# Side-chain replacements in a minibinder against a PilZ domain-containing protein

The binder covers a surface of strands, loops and a little helix on a PilZ domain-containing protein from Psychromonas. Leucine, methionine, phenylalanine and proline side chains lie there among polar and charged groups. The 83-residue binder meets them mainly with its first and third helices.

Target sequence, possibly one domain of the protein: MFFAPDDKRSFQRMELELPIEITKGTVAVKGICKDLSSTGMLITFSDTRLHAGDEVHIKLDTSDERFPPLDADATLLRVDEQEIGFSAAVNFITLK

Starting binder: MSDRDLKRAISYVAHIAMVLAEEILERHGGPVAGVVSRLRGIRARIKREMRRRRPSLRRLLRLHREFAAEWAELIRLDRRLRQ

The predicted pose of the binder on its target:
Amino acid sequence: MFFAPDDKRSFQRMELELPIEITKGTVAVKGICKDLSSTGMLITFSDTRLHAGDEVHIKLDTSDERFPPLDADATLLRVDEQEIGFSAAVNFITLK
Amino acid sequence: MSDRDLKRAISYVAHIAMVLAEEILERHGGPVAGVVSRLRGIRARIKREMRRRRPSLRRLLRLHREFAAEWAELIRLDRRLRQ
């Protein structure tokens, strides 16, 4: 998956609030998607076991059947410590 | 991501956003109805493009930009109406 700074294919980010679950192996972490585009997301979470460079699996954390399933393999590009918890930029590898 | 994956992602994102837009409409009614109606229209155009034999990434990216612009307006209205 490629996310280039000069990519002329514009990937407008849409601000939102979606509960998500991030899985790395047996580690499952609850988080929030704060913005979403066709190529990635900005997420927040509190767990210290997720790090930059990790490959993770992301799903919506909802039982609401109106939502289409979101089911993505992704890479955490950066993880920034916030006053409470963490913020991370995520690039999708594959959307299932 | 392949071009096929990008096309699918545009469709997924519009679908997810549309569920949230309908919730905002349910909450506020008339003041957001125009924007939600325009979002529905753009999403319908995205769905129609995805059903074609060879969907155009260029057209889908254009539709995504249109959708995202209306989405930003919806979010601005939602924030204002909650105050």

All structures and effects on binding described here are computed predictions, not measurements. Each candidate is made from, and compared with, the reference, meaning the best design so far. Residues belong to the binder unless assigned to the target.

Candidate 1. If H15D is introduced, the predicted verdict for binding is little change. Aspartate in helix 1 rests against target Pro68 as histidine does, so this contact seems not to require a ring. Arg8 loses its hydrogen bond to the backbone of target Lys96. The starting design remains the reference.

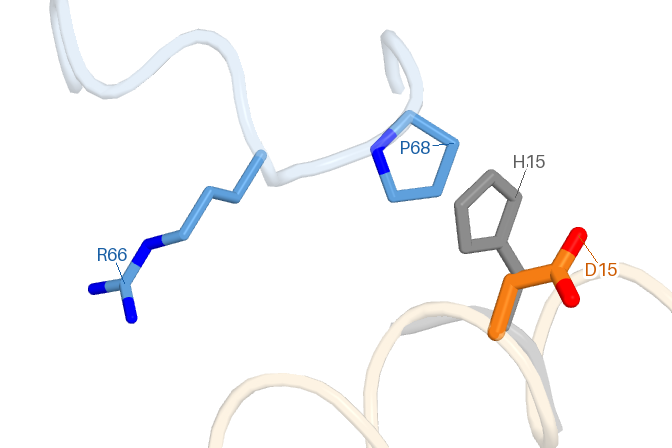
H15D beside target Arg66 and Pro68, with the old side chain gray, the new one orange and target residues blue. These views use one predicted model apiece and draw its polar contacts as dashes; only those that persist from model to model count as bonds in the text.

Candidate 2. Once H15F/W71V is introduced, the modelled interaction weakens greatly. In the reference, His15 touches target Pro68, while Trp71 in helix 3 covers target Met14 and hydrogen-bonds to the backbone of target Glu15. Valine's small side chain cannot form that bond, but the candidate has no reliable model and either replacement could be responsible.

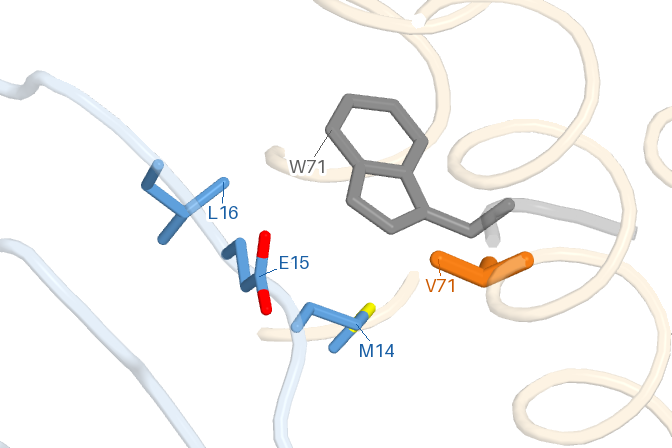
W71V beside target Met14, Glu15 and Leu16.

Candidate 3. In short, M1L is predicted to leave binding about the same. This terminal loop residue keeps its contact with target Phe92 and exchanges target Leu95 for Thr39. Either hydrophobic side chain appears adequate, and methionine stays.

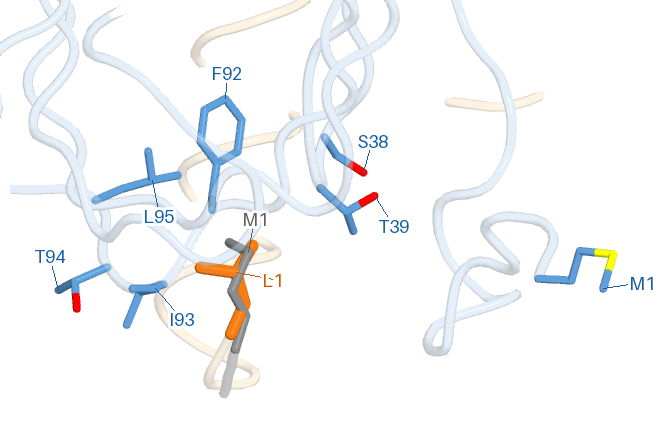
M1L near target Thr39, Phe92 and Leu95.

Candidate 4. Modelling suggests that, with V13S/H15M, the binder loses affinity. Val13 in helix 1 originally lies against target Met14 and Leu36, and His15 against target Pro68. A small, polar serine may suit valine's nonpolar surroundings poorly, although the new contacts are uncertain and the two effects cannot be separated.

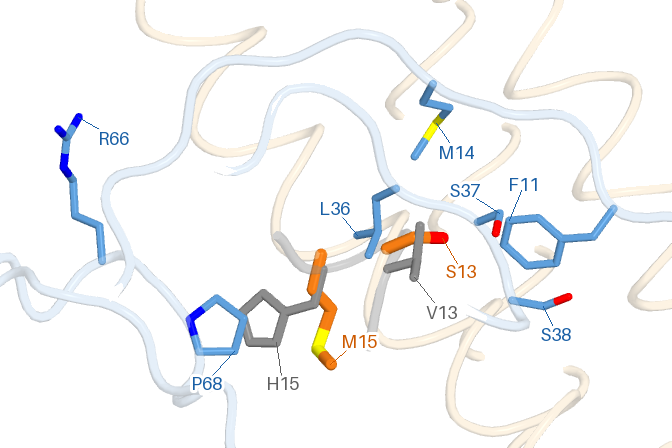
V13S/H15M with target Met14, Leu36 and Pro68.

Candidate 5. Carrying V19W, the binder is expected to bind far more weakly than the reference. Val19 in helix 1 fits against target Arg66 and Phe67. The large indole may crowd this target loop, though no dependable arrangement of the complex emerges to show it.

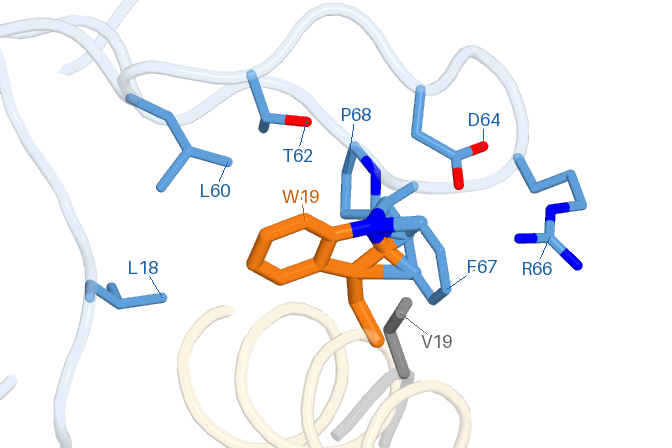
V19W near target Asp64, Arg66, Phe67 and Pro68.

Candidate 6. If A17Y is introduced, the computed verdict is severe impairment. Ala17 in helix 1 reaches target Met14 with only a methyl group, which suggests little room for a phenol ring. The tyrosine variant cannot be placed reliably on the target.

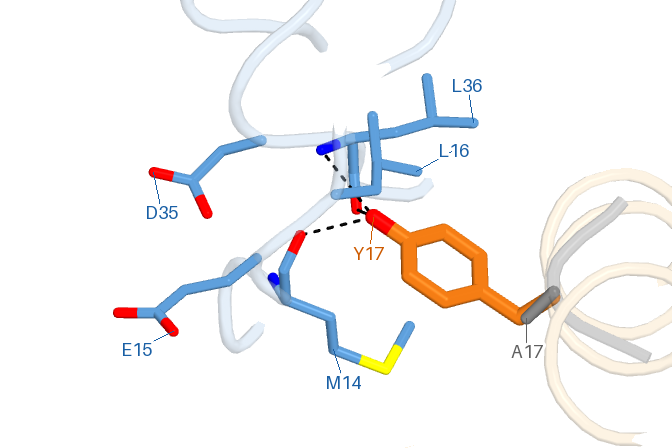
A17Y among target Met14, Leu16 and Leu36.

Candidate 7. Once H64A is introduced, the predicted interaction weakens sharply. His64 in helix 3 hydrogen-bonds to the backbone of target Gln12, which a methyl side chain cannot do. Losing this anchor is a plausible cause, although the resulting complex is uncertain.

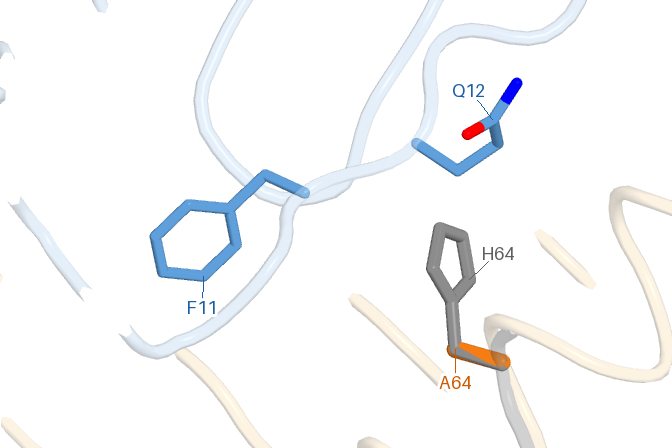
H64A, laid onto the earlier design's pose, beside target Phe11 and Gln12.

Candidate 8. The brief prediction for V13I is essentially unchanged binding. Isoleucine preserves valine's branched, nonpolar character and its contacts with target Met14 and Leu36, and also reaches target Ser37 and Ser38. The added contact brings no evident benefit, so valine stays.

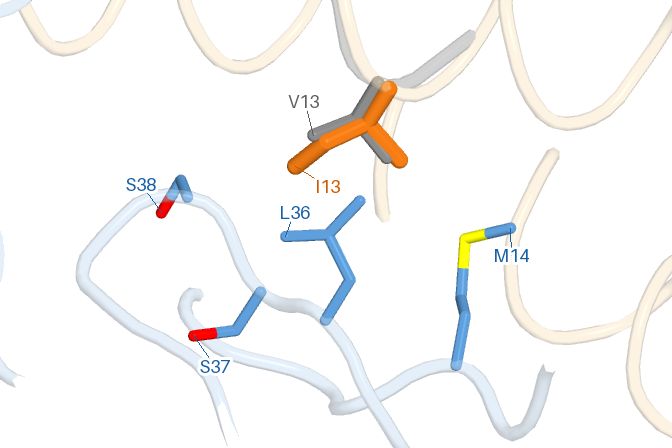
V13I with target Met14, Leu36, Ser37 and Ser38.

Candidate 9. Modelling indicates that I75L/R79M costs the binder affinity. In helix 3 of the reference, Ile75 only grazes target Glu15, whereas Arg79 forms a salt bridge with it. Neutral methionine cannot keep that pairing, which may explain the loss, but neither replacement is tested alone and the new geometry is unresolved.

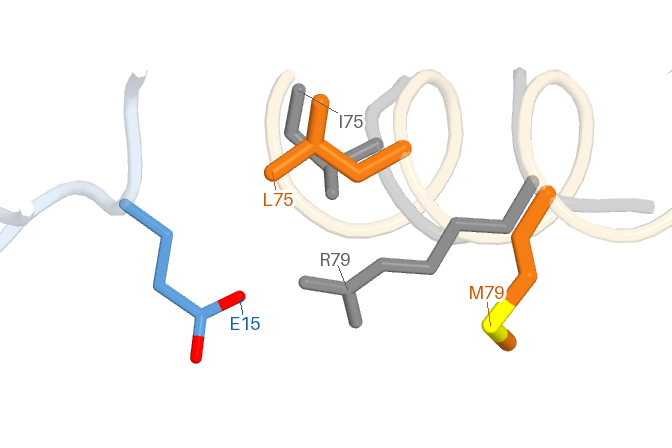
I75L/R79M beside target Glu15.

Candidate 10. Carrying M1L/V13I, the binder is predicted to bind about as well as the reference. Leu1 again trades target Leu95 for Thr39, and Ile13 again adds target Ser37 and Ser38. Two individually neutral replacements remain neutral together, and neither is kept.

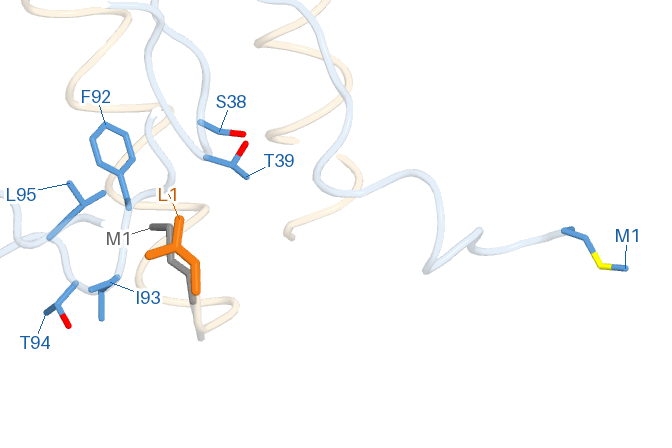
M1L, from the paired replacement, near target Thr39, Phe92 and Leu95.

Candidate 11. If V19R is introduced, the expected result is impaired binding. A long, positive side chain replaces the valine beside target Arg66 and Phe67, and no trustworthy placement results. Charge repulsion may contribute, but since tryptophan also fares badly, limited space is the simpler shared explanation.

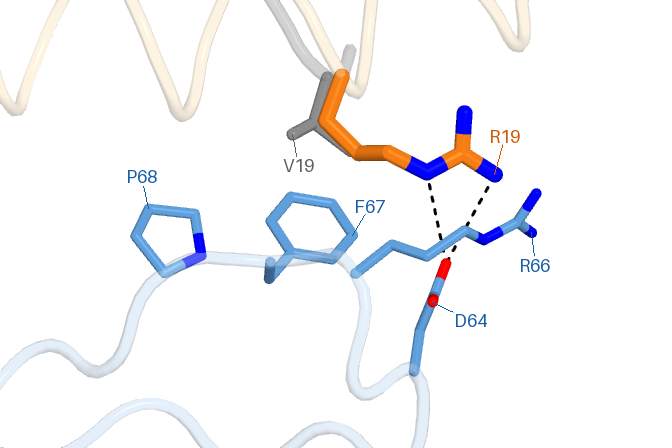
V19R near target Asp64, Arg66 and Phe67.

Candidate 12. Once I16M is introduced, the computed interaction weakens. Ile16 in helix 1 nestles among target Leu18, Leu36, Phe67 and Pro68. Methionine's contacts cannot be assigned with confidence, but because it too is hydrophobic, isoleucine's branched, less flexible shape probably matters.

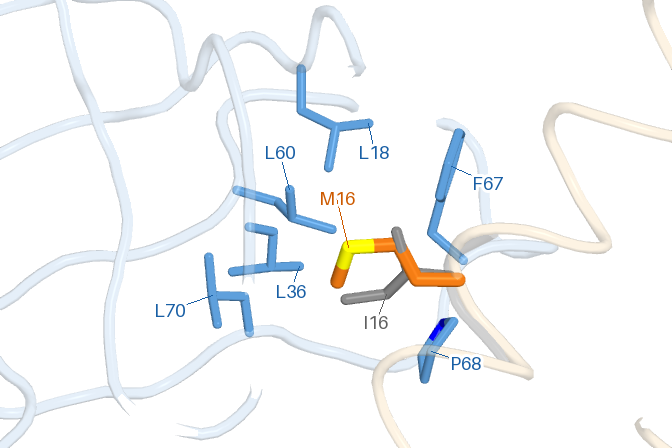
I16M among target Leu18, Leu36, Phe67 and Pro68.

Candidate 13. In short, L6E is predicted to bind far better. Leu6 in helix 1 leans on target Phe11, whereas glutamate instead hydrogen-bonds to target Ser38. A carboxylate is a good hydrogen-bond acceptor, and this polar pairing appears more valuable than the hydrophobic contact it displaces. The candidate becomes the reference.

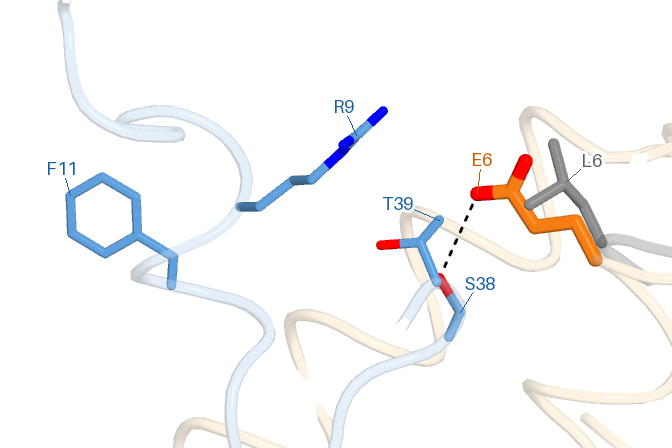
L6E with target Arg9, Phe11, Ser38 and Thr39.

Candidate 14. Modelling suggests that, with E6A/V13L, the binder loses much affinity. Ala6 gives up the hydrogen bond to target Ser38 and settles against target Phe11, as does Leu61. Leu13 touches target Leu36, Ser37 and Ser38, but both it and Ala17 lose target Met14. Met1 gains contact with target Ser38. The missing bond is a likely contributor, though V13L may share responsibility.

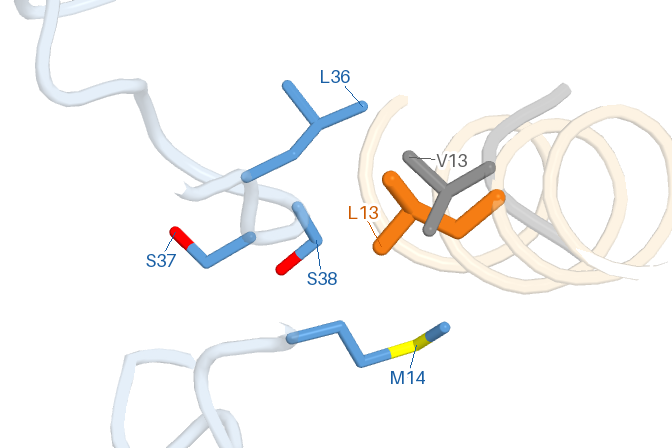
V13L with target Met14, Leu36, Ser37 and Ser38.

Candidate 15. Carrying W71Y, the binder falls below the reference in predicted binding. Tyrosine retains both the packing against target Met14 and the hydrogen bond to the backbone of target Glu15, while Ala17 loses touch with target Met14. The smaller ring may cover this patch less well, but the contacts offer no clear explanation.

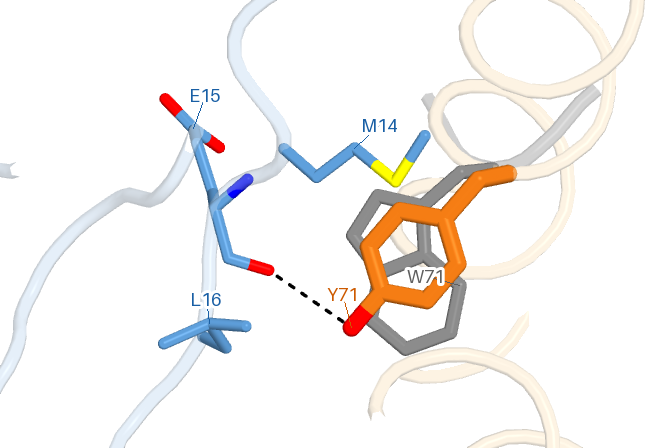
W71Y beside target Met14, Glu15 and Leu16.

Candidate 16. If K7M/H15D is introduced, the predicted verdict is improvement. Position 7 in helix 1 makes no lasting target contact with either side chain, and Asp15 stays against target Pro68. Glu6 gains packing against target Ser38, while Arg8 loses its bond to the backbone of target Lys96 and Ala17 its contact with target Met14. These shifts do not readily explain the gain. H15D alone is neutral in the starting design, but K7M is never isolated, so the credit goes to the pair, which enters the reference.

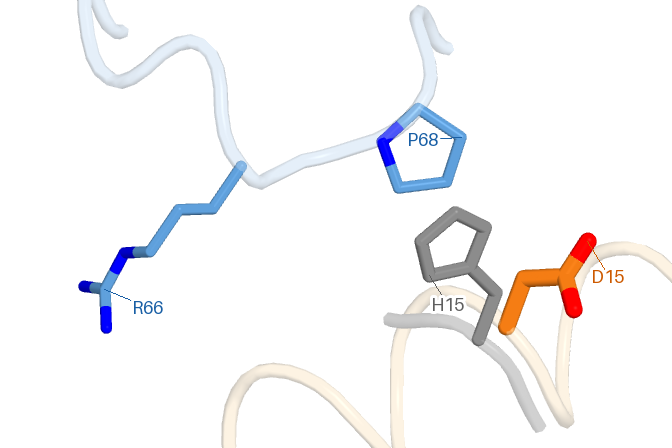
H15D beside target Arg66 and Pro68.

Candidate 17. Once E6R is introduced, the modelled interaction weakens. Glu6 hydrogen-bonds to target Ser38 and lies against both it and target Thr39, whereas arginine merely brushes them. Length and polarity alone seem insufficient, consistent with a preference for an acceptor or a negative charge here.

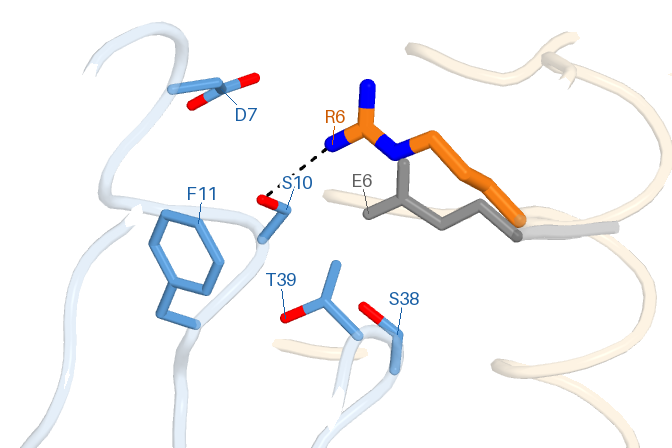
E6R near target Phe11, Ser38 and Thr39.

Candidate 18. The brief prediction for Y12I is better binding. Tyr12 in helix 1 presses against target Pro68, Pro69 and Leu70 and hydrogen-bonds to their backbone. Isoleucine only skims these residues and target Leu95. However, Arg8 and Ala9 now pack against target Leu95, and Ile16 reaches target Leu70. Removing the bulky ring may let the helix seat more closely, outweighing the lost bonding. The replacement is kept.

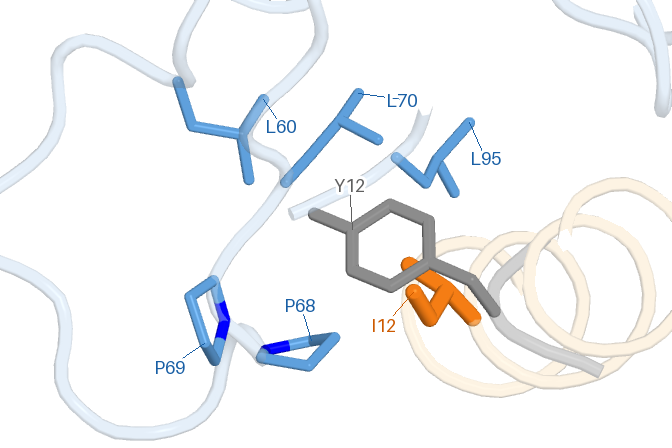
Y12I with target Pro68, Pro69, Leu70 and Leu95.

The best design overall carries L6E/K7M/Y12I/H15D. Its interface is confidently modelled, and its predicted binding is far better than that of the starting binder.

Final binder: MSDRDEMRAISIVADIAMVLAEEILERHGGPVAGVVSRLRGIRARIKREMRRRRPSLRRLLRLHREFAAEWAELIRLDRRLRQ

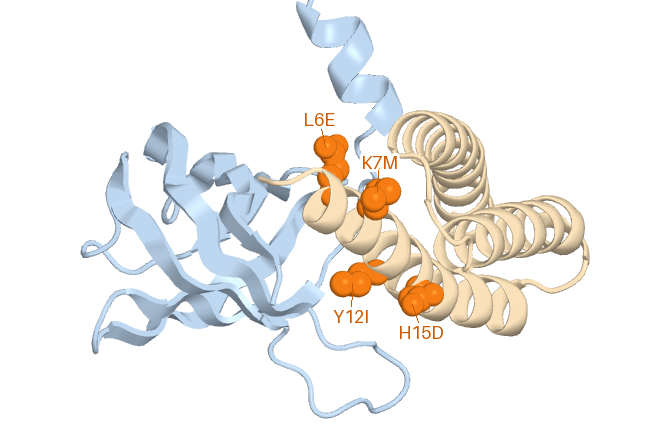
The whole final complex, with the target pale blue, the binder pale orange and side chains that differ from the start as orange spheres.

Against this target, the predictions favor compact nonpolar side chains along helix 1: valine or isoleucine at 13 and alanine at 17 against target Met14, isoleucine at 16 in the leucine-rich patch, and valine at 19 beside target Arg66 and Phe67. They also favor glutamate at 6, bonded to target Ser38, isoleucine over tyrosine at 12, and Met7 together with Asp15.

On helix 3, they favor His64 and Trp71, which bond to the target backbone, and, less certainly, Arg79 paired with target Glu15. They argue against bulky side chains at 17 and 19, methionine at 16, leucine or arginine at 6, and shrinking the anchors at 64 and 71.